# Design review: a nanobody against tubulin-specific chaperone A

An isoleucine near the C-terminus of Metschnikowia tubulin-specific chaperone A marked this site, a hydrophobic knob among charged helical residues. The structures and outcomes described here were all computed from models of the interface, and none was measured.

Target sequence: MMAPSHLKVHTSALERLMKERTMYLKEVEEGSKQIEEMKLREAESYEIKKQEELVRESQRAIVAVDIKLEKEKKCLSDIILDYDGAESLEAAKDVLKRYEIVFGAR

Starting nanobody (VHH): EVQLVESGGGLVQTGDSLRLSCAASGSTSGIYAMAWFRQAPGKQRELVARVVTGEPTTYADFAKVRFTISRDTAKQTVYLQMSSLRPEDTAVYYCAVASLRGAYWGQGTQVTVSS

Predicted complex (target, then binder):
């Protein structure tokens, strides 16, 4: 079994980070809906504060992932720019296209 | 796996409004971002507006006042309401989606704004 190439390693890293970010975004959305429901049914203040902290934890995770994403996006872009090997660039270009849709134009 | 169908483009006059639609079909579970981009002849493609699950809506500076993006999750459709159109808005408008499975772009719809 051969070790994965530099291109494959960084393509997979960026793809994994984007999937992680999507998971945290869903957690924020679901947790925020739960907080609204708890407020409507007048749940105890302590319970609402606990759920709010869980949402803030997911938000902090998104910030941490975003730092890693920017680094990996730059790394993968540089790899593609200088690439002269035989491997297909389609997977790398696809994950960068997804990145553009989510983050492009600042 | 995801097919995008844009509609609503056309020829209009300065000051008119248009509503663009982009319907997503196929394997649409896992879509987490939908956006409109535009490209005028000889220019680079640029963001118009974007909706990402769990984030505030993003607009380009030129679109902030005159354009509104909205999403109908039940229909898996994203809309771009364009008001007070100007000749510089003339471009091909593209719908784009990001999903857990990949990036998908529509073929575009032409918007032409005459004097």
């Amino acid at each position: 079994m051969m070790a994965p190439s530099h291109l494959k390693v960084h393509t997979s890293a960026l793809e994994r980070l984007m999937k992680e970010r999507t998971m945290y975004l869903k957690e924020v959305e679901e947790g925020s809906k739960q907080i609204e429901e708890m407020k409507l049914r007048e749940a105890e203040s302590y319970e609402i504060k606990k759920q709010e902290e869980l949402v803030r934890e997911s938000q902090r995770a998104i910030v941490a992932v975003d730092i890693k994403l920017e680094k990996e996006k730059k790394c993968l872009s540089d790899i593609i720019l200088d690439y002269d090997g035989a491997e297909s660039l389609e997977a790398a270009k696809d994950v960068l296209k997804r990145y553009e849709i989510v983050f492009g134009a600042r | 796996e995801v097919q995008l169908v844009e509609s609503g483009g056309g020829l209009v006059q300065t000051g008119d409004s248009l509503r663009l639609s982009c319907a997503a079909s196929g394997s649409t579970s896992g879509i987490y971002a939908m956006a409109w981009f535009r490209q005028a002849p000889g220019k680079q493609r640029e963001l118009v507006a974007r909706v990402v699950t769990g984030e505030p809506t993003t607009y380009a500076d030129f679109a902030k006042v005159r354009f509104t993006i909205s999403r109908d999750t039940a229909k898996q459709t994203v809309y771009l309401q364009m008001s007070s159109l100007r000749p510089e808005d003339t471009a091909v408008y593209y719908c784009a989606v990001a999903s857990l499975r990949g990036a998908y772009w529509g073929q575009g719809t032409q918007v032409t704004v005459s004097s």

Numbering is sequential along each chain, not an antibody scheme, and residues belong to the binder unless marked as the target's.

In the starting model, F37, A96, A98 and W105 surrounded that isoleucine, target I101. In CDR2, R50 hydrogen-bonded to the backbone of target I101, V102 and G104, while E55 paired with target R21. Y32 in CDR1 and L100 in CDR3 both rested on target T22.

## Mutant 1: T58E, L100I

T58E with L100I was predicted to make binding weaker. T58, in CDR2, had made no steady contact, whereas L100 had leaned on target T22. Isoleucine branches nearer the backbone and may have fitted poorly, but the mutant had no reliable pose to check. The starting design remained the current lead.

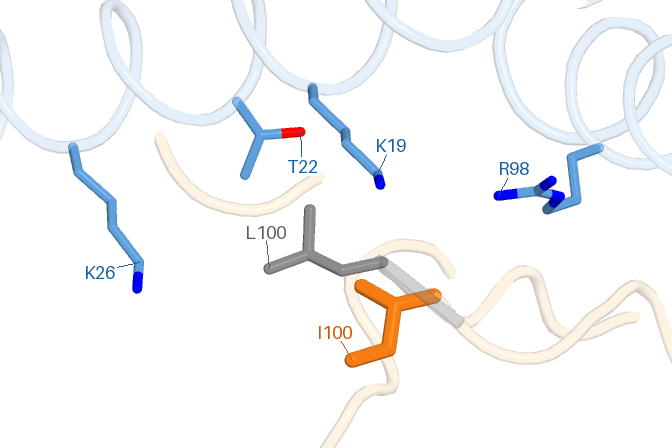
L100I beside target K19, T22, K26 and R98, with the old side chain gray, the new one orange and target residues blue. Each close-up shows one of several predicted models, with close polar atoms joined by dashes; a bond that most other predictions lack is treated as absent in the text.

## Mutant 2: G54L, V97Y, G102D

The G54L, V97Y, G102D mutant's modelled engagement with the target likely intensified. In CDR2, glycine had only grazed target L25, while leucine packed against target L25, K26 and E29, plausibly covering their nonpolar carbons. Y97 and D102 stayed peripheral, though their CDR3 neighbors L100 and R101 gained backbone hydrogen bonds to target R98. No mutation was isolated, and all were carried forward.

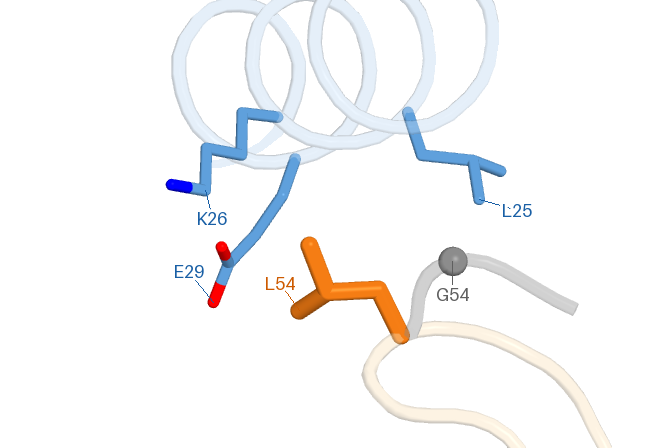
G54L beside target L25, K26 and E29.

## Mutant 3: Y32F, E55I

The pair Y32F, E55I fell far short of the current lead in the predictions, with no dependable pose. Y32, which had lain against target T22 and V102, lost its hydroxyl. Isoleucine might have preserved E55's packing on target L25, but could not replace its salt bridge to target R21. Either loss may have mattered.

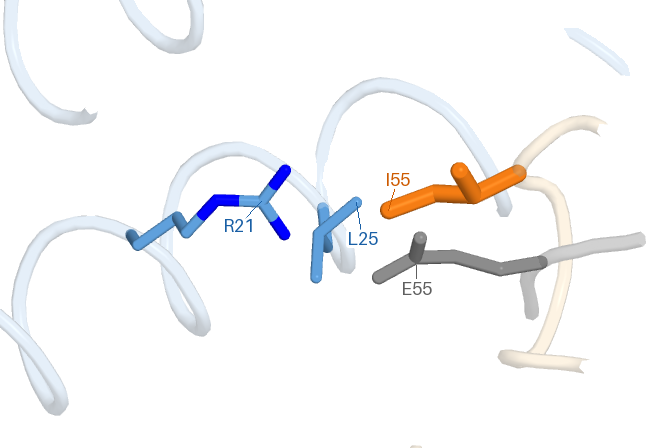
E55I beside target R21 and L25.

## Mutant 4: Y32F, L54G, L100P

Y32F, L54G and L100P made predicted binding far weaker, and the binder could not be placed with confidence. Besides losing Y32's hydroxyl, it gave up the leucine covering target L25, K26 and E29. L100 had packed on target K19 and bonded through its backbone to target R98, an arrangement that proline's rigid ring may have distorted.

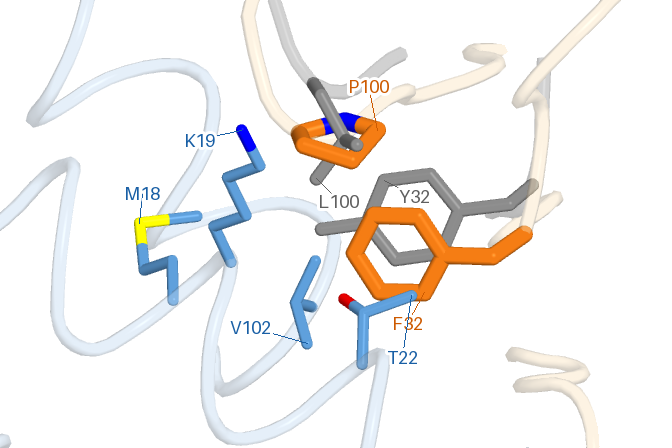
L100P and Y32F with target M18, K19, T22 and V102.

## Mutant 5: L54G, Y97V, D102P

The L54G, Y97V, D102P mutant's computed engagement likely faded sharply, leaving no trustworthy pose. It lacked the leucine that had packed on target L25, K26 and E29, but so had the starting design, from which it differed only by P102. Since D102 had merely brushed target R98, proline probably acted by restricting CDR3's shape.

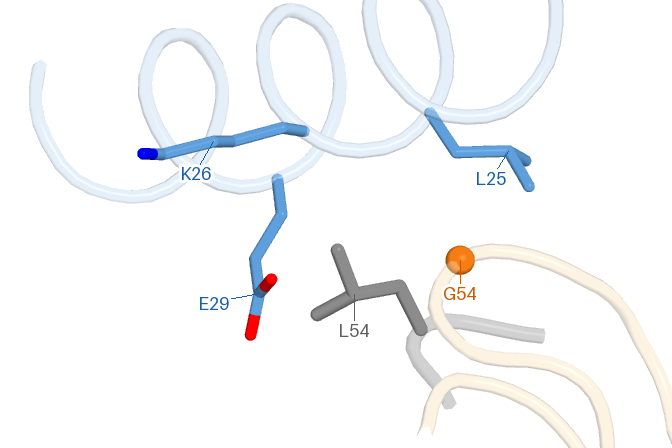
L54G beside target L25, K26 and E29.

## Mutant 6: L54G, R101S, D102G

The set L54G, R101S, D102G underperformed the current lead in the model. G54 only skimmed target L25 and E29, and S101 lacked R101's backbone hydrogen bond to target R98. Position 102 stayed marginal. Lost packing and a looser CDR3 were both plausible causes.

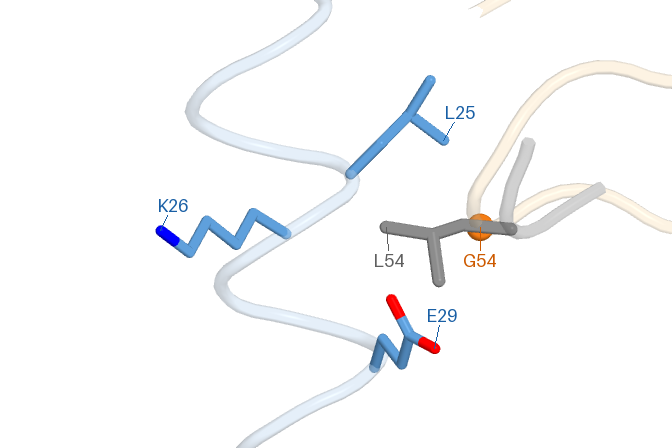
L54G with target L25, K26 and E29.

## Mutant 7: S99K, R101D

S99K with R101D was expected to make binding weaker. Aspartate could in principle pair with target R98, but D101 hardly reached it, and the backbone hydrogen bond from that position disappeared. K99 brought a like charge near the same arginine while remaining peripheral. New packing of L47 on target A105 and R50 on target G104 evidently did not compensate.

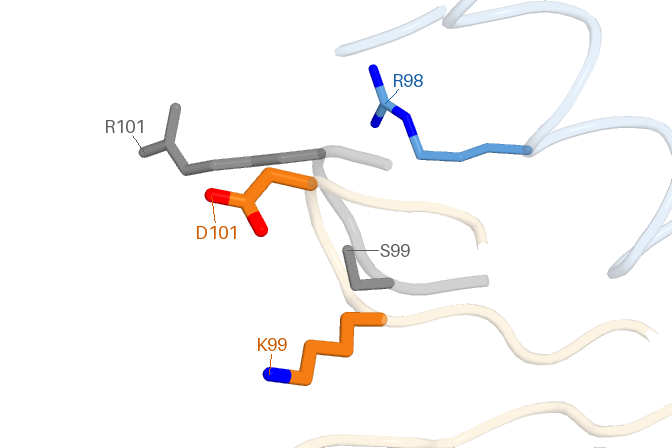
R101D and S99K beside target R98.

## Mutant 8: R50H, Y104Q

The R50H, Y104Q mutant's predicted engagement likely faded. R50 had hydrogen-bonded to the backbone of target E100, I101, V102 and G104, where the helix ends. The shorter histidine kept only the bonds to target I101 and V102. Q104, in CDR3, made little contact, though A103 and W105 gained contacts with target K97. The R45 salt bridge to target E100 and the R101 bond to target R98 were also lost.

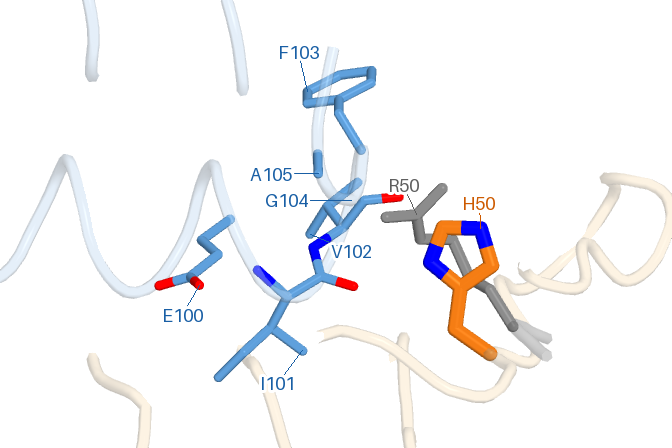
R50H beside target residues E100 through A105.

## Mutant 9: Y32F, R50K, L54S

The set Y32F, R50K, L54S ranked far below the current lead and yielded no reliable predicted pose. Lysine kept R50's charge but lacked the broad guanidinium group suited to bridging target backbone carbonyls. Serine offered little to replace leucine against target L25, and Y32's hydroxyl was gone too, so the causes could not be separated.

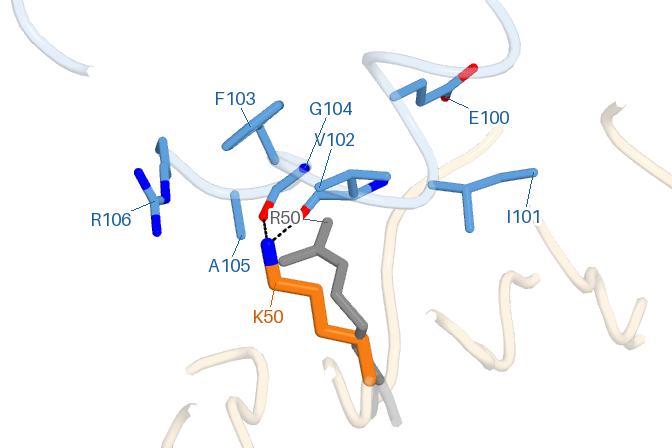
R50K beside target residues E100 through R106.

## Mutant 10: T58E, R101S

T58E with R101S made predicted binding stronger, and both were carried forward. Where threonine had lacked a steady partner, E58 packed against target R106 and formed a salt bridge with it. S101 kept the backbone hydrogen bond to target R98, which therefore did not require an arginine on the binder. The new charge pair was the likeliest explanation, and it shifted suspicion in mutant 1 toward L100I.

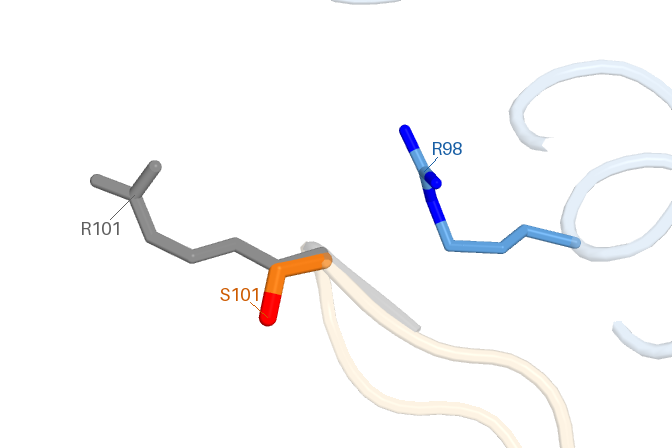
R101S beside target R98.

## Mutant 11: Y97L, L100I, D102G

The Y97L, L100I, D102G mutant's modelled engagement likely fell steeply. I100 lost both leucine's packing on target K19 and its backbone bond to target R98. S101 also let go of target R98, and A33 of target V102, although A103 gained a backbone bond to target D94. Positions 97 and 102 remained marginal, suggesting that the β-branched isoleucine had unsettled the loop.

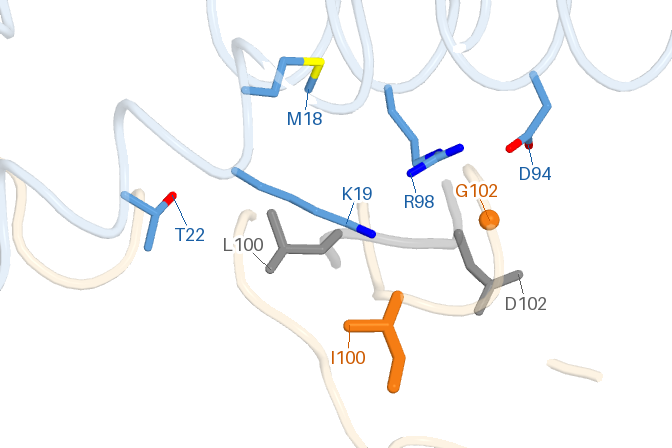
L100I and D102G with target M18, K19, T22, D94 and R98.

## Mutant 12: T57P, Y97L, D102G

The set T57P, Y97L, D102G outperformed the current lead in the predictions and replaced it. Direct contacts did not explain this: P57, in CDR2, had no steady partner, and L97 and G102 only grazed the target. Elsewhere, E55 gained a salt bridge to target R106, Y32 reached target M18 and A98 met target R98. Meanwhile Y32 left target V102, and F37 left target E100 and I101. Proline may have shaped CDR2 favorably. The mutations shared with mutant 11 were tolerated here, further implicating L100I.

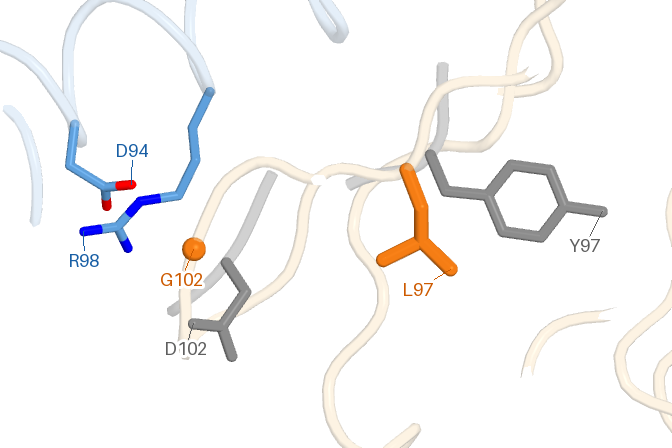
D102G and Y97L with target D94 and R98.

## Mutant 13: E58T, A98Q, G102S

E58T, A98Q and G102S made computed binding far weaker, with no convincing pose. Threonine removed E58's salt bridge to target R106. A98 had sat against target R98 and I101, where a longer, polar glutamine may not have fitted, and serine may have reduced flexibility at position 102.

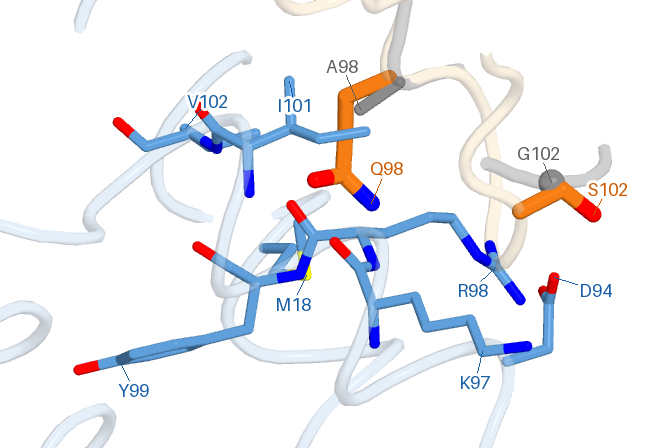
A98Q and G102S, overlaid on the earlier design's pose, with target residues including D94, R98 and I101.

## Mutant 14: T53S, E58T, G102P

The T53S, E58T, G102P mutant's predicted engagement likely faded greatly, and its placement was uncertain. T53, in CDR2, had scarcely met target L25. The missing salt bridge to target R106 and another proline at 102 were therefore stronger suspects than the lost methyl group.

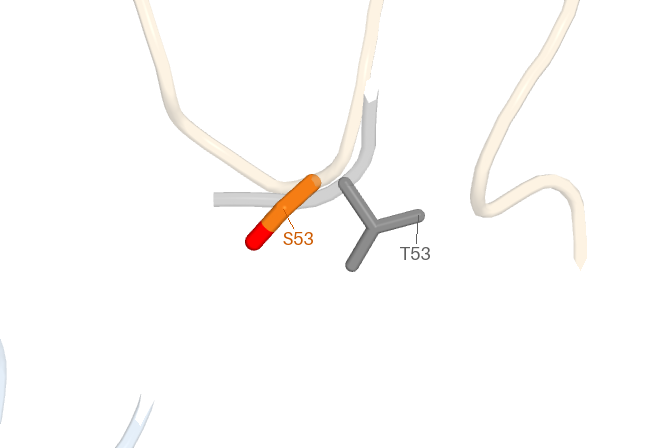
T53S, overlaid on the earlier design's pose, with no target residue near enough to draw.

## Mutant 15: V52Y, L54Y, L100W

The set V52Y, L54Y, L100W surpassed the current lead in the model and was carried forward whole. In CDR2, Y52 kept valine's packing on target V102 while adding hydrogen bonds to that residue's backbone and to target R106. Y54 extended leucine's coverage of target L25 and K26 to target T22 and E29. W100 preserved the contacts with target K19 and R98. Y32 gained packing on target K19 and V102 and a bond to the former's backbone, though S99 lost its bond to target R98. The larger rings seemed to suit these surfaces, but their individual shares were unresolved.

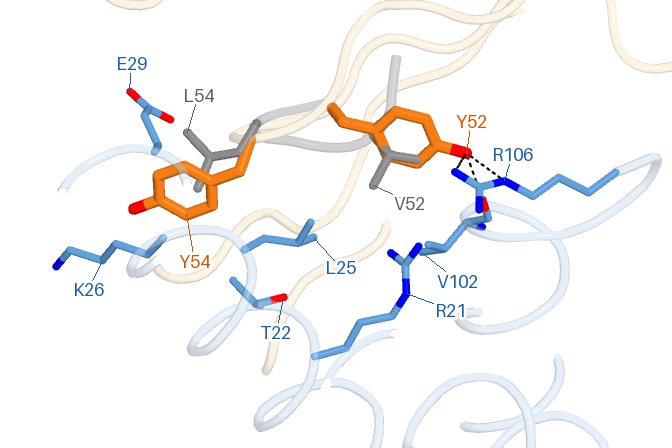
L54Y and V52Y with target R21, T22, L25, K26, E29, V102 and R106.

## Mutant 16: Y54G, G102P

Y54G with G102P was predicted to make binding far weaker, and no credible pose emerged. Glycine removed the ring spanning target T22, L25, K26 and E29. Earlier designs with G54 had still docked, so proline's constraint on CDR3 probably contributed.

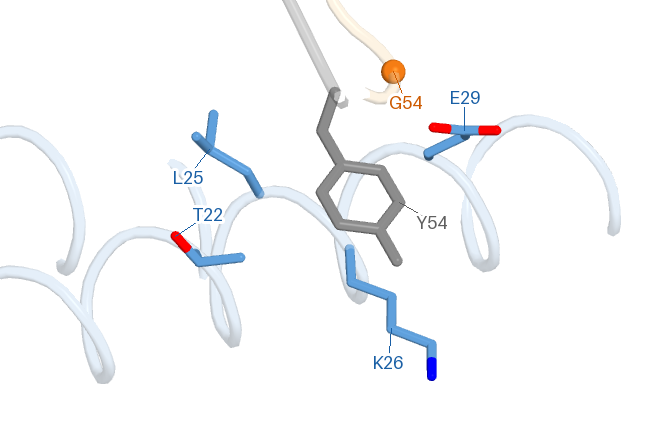
Y54G, overlaid on the earlier design's pose, with target T22, L25, K26 and E29.

## Mutant 17: Y32H, E55R

The Y32H, E55R mutant's computed engagement likely dropped sharply, leaving its pose in doubt. Y32 had packed across target M18, K19, T22 and V102 and bonded to target K19's backbone, a reach histidine probably lacked. E55R put a positive charge where glutamate had paired with target R21 and R106, presumably turning attraction into repulsion.

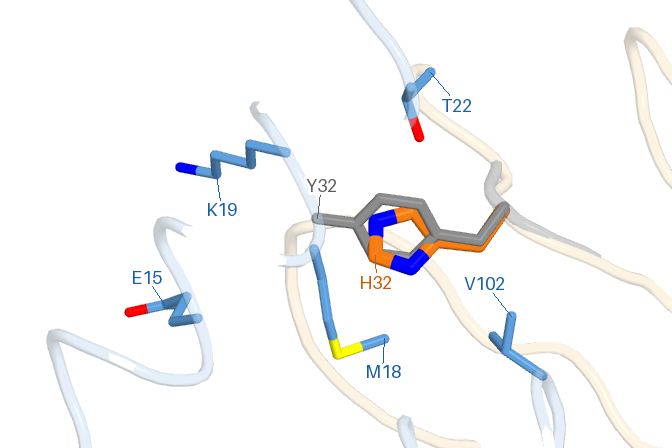
Y32H, overlaid on the earlier design's pose, with target E15, M18, K19, T22 and V102.

## Mutant 18: R50H, Y52D, E58L

The set R50H, Y52D, E58L trailed the current lead by a wide predicted margin. H50 still touched target V102 but made none of arginine's hydrogen bonds to the target backbone. D52 lost the tyrosine's hold on target V102 and R106, and the uncharged L58 only brushed the latter. Y32 also withdrew from target K19 and T22. Added framework packing by F37 and L47 apparently could not offset these losses.

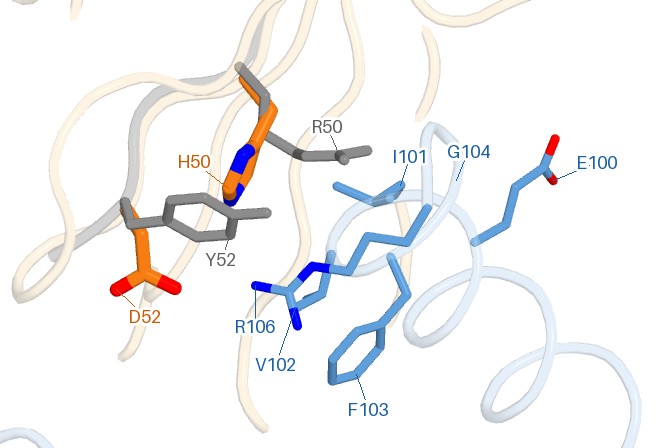
R50H and Y52D with target E100 through G104 and R106.

## The final design

Mutant 15 was the best design overall, ranking far above the start with a confidently predicted interface. Its net mutations were V52Y, G54Y, T57P, T58E, V97L, L100W and R101S.

Final sequence: EVQLVESGGGLVQTGDSLRLSCAASGSTSGIYAMAWFRQAPGKQRELVARVYTYEPPEYADFAKVRFTISRDTAKQTVYLQMSSLRPEDTAVYYCALASWSGAYWGQGTQVTVSS

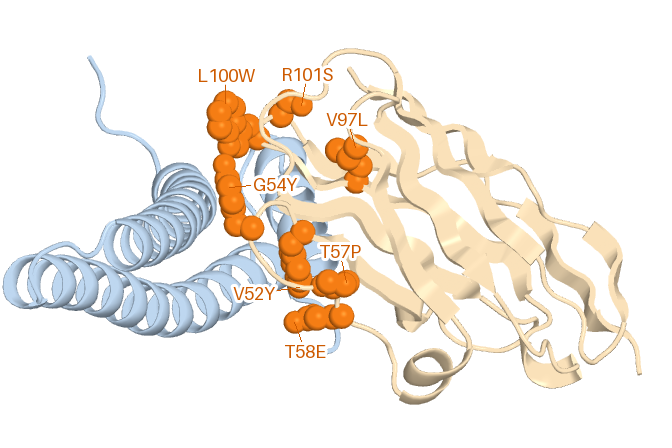
The final complex, with the target pale blue, the binder pale orange and side chains that differ from the start as orange spheres.

## What this target wants

At the target's C-terminal end, the predictions favored long hydrogen-bond donors: arginine at 50 for the backbone of target I101, V102 and G104, and tyrosine at 52 for target V102 and R106. Glutamates at 55 and 58 complemented target R106, with E55 also reaching target R21. The small A96 and A98, together with W105, accommodated target I101.

Along the helix from target M18 to E29, the models favored broad aromatic side chains: tyrosines at 32 and 54, and tryptophan at 100, where leucine made the same contacts. CDR3 hydrogen-bonded to target D94 and R98 through its backbone, so its shape appeared to matter more than its charge.

Because mutations always came in groups, the warnings remain inferences. The predictions disfavored proline at 100 or 102, isoleucine at 100, glutamine at 98, a small residue at 54, replacing Y32 or R50, and removing the negative charge at 55 or 58.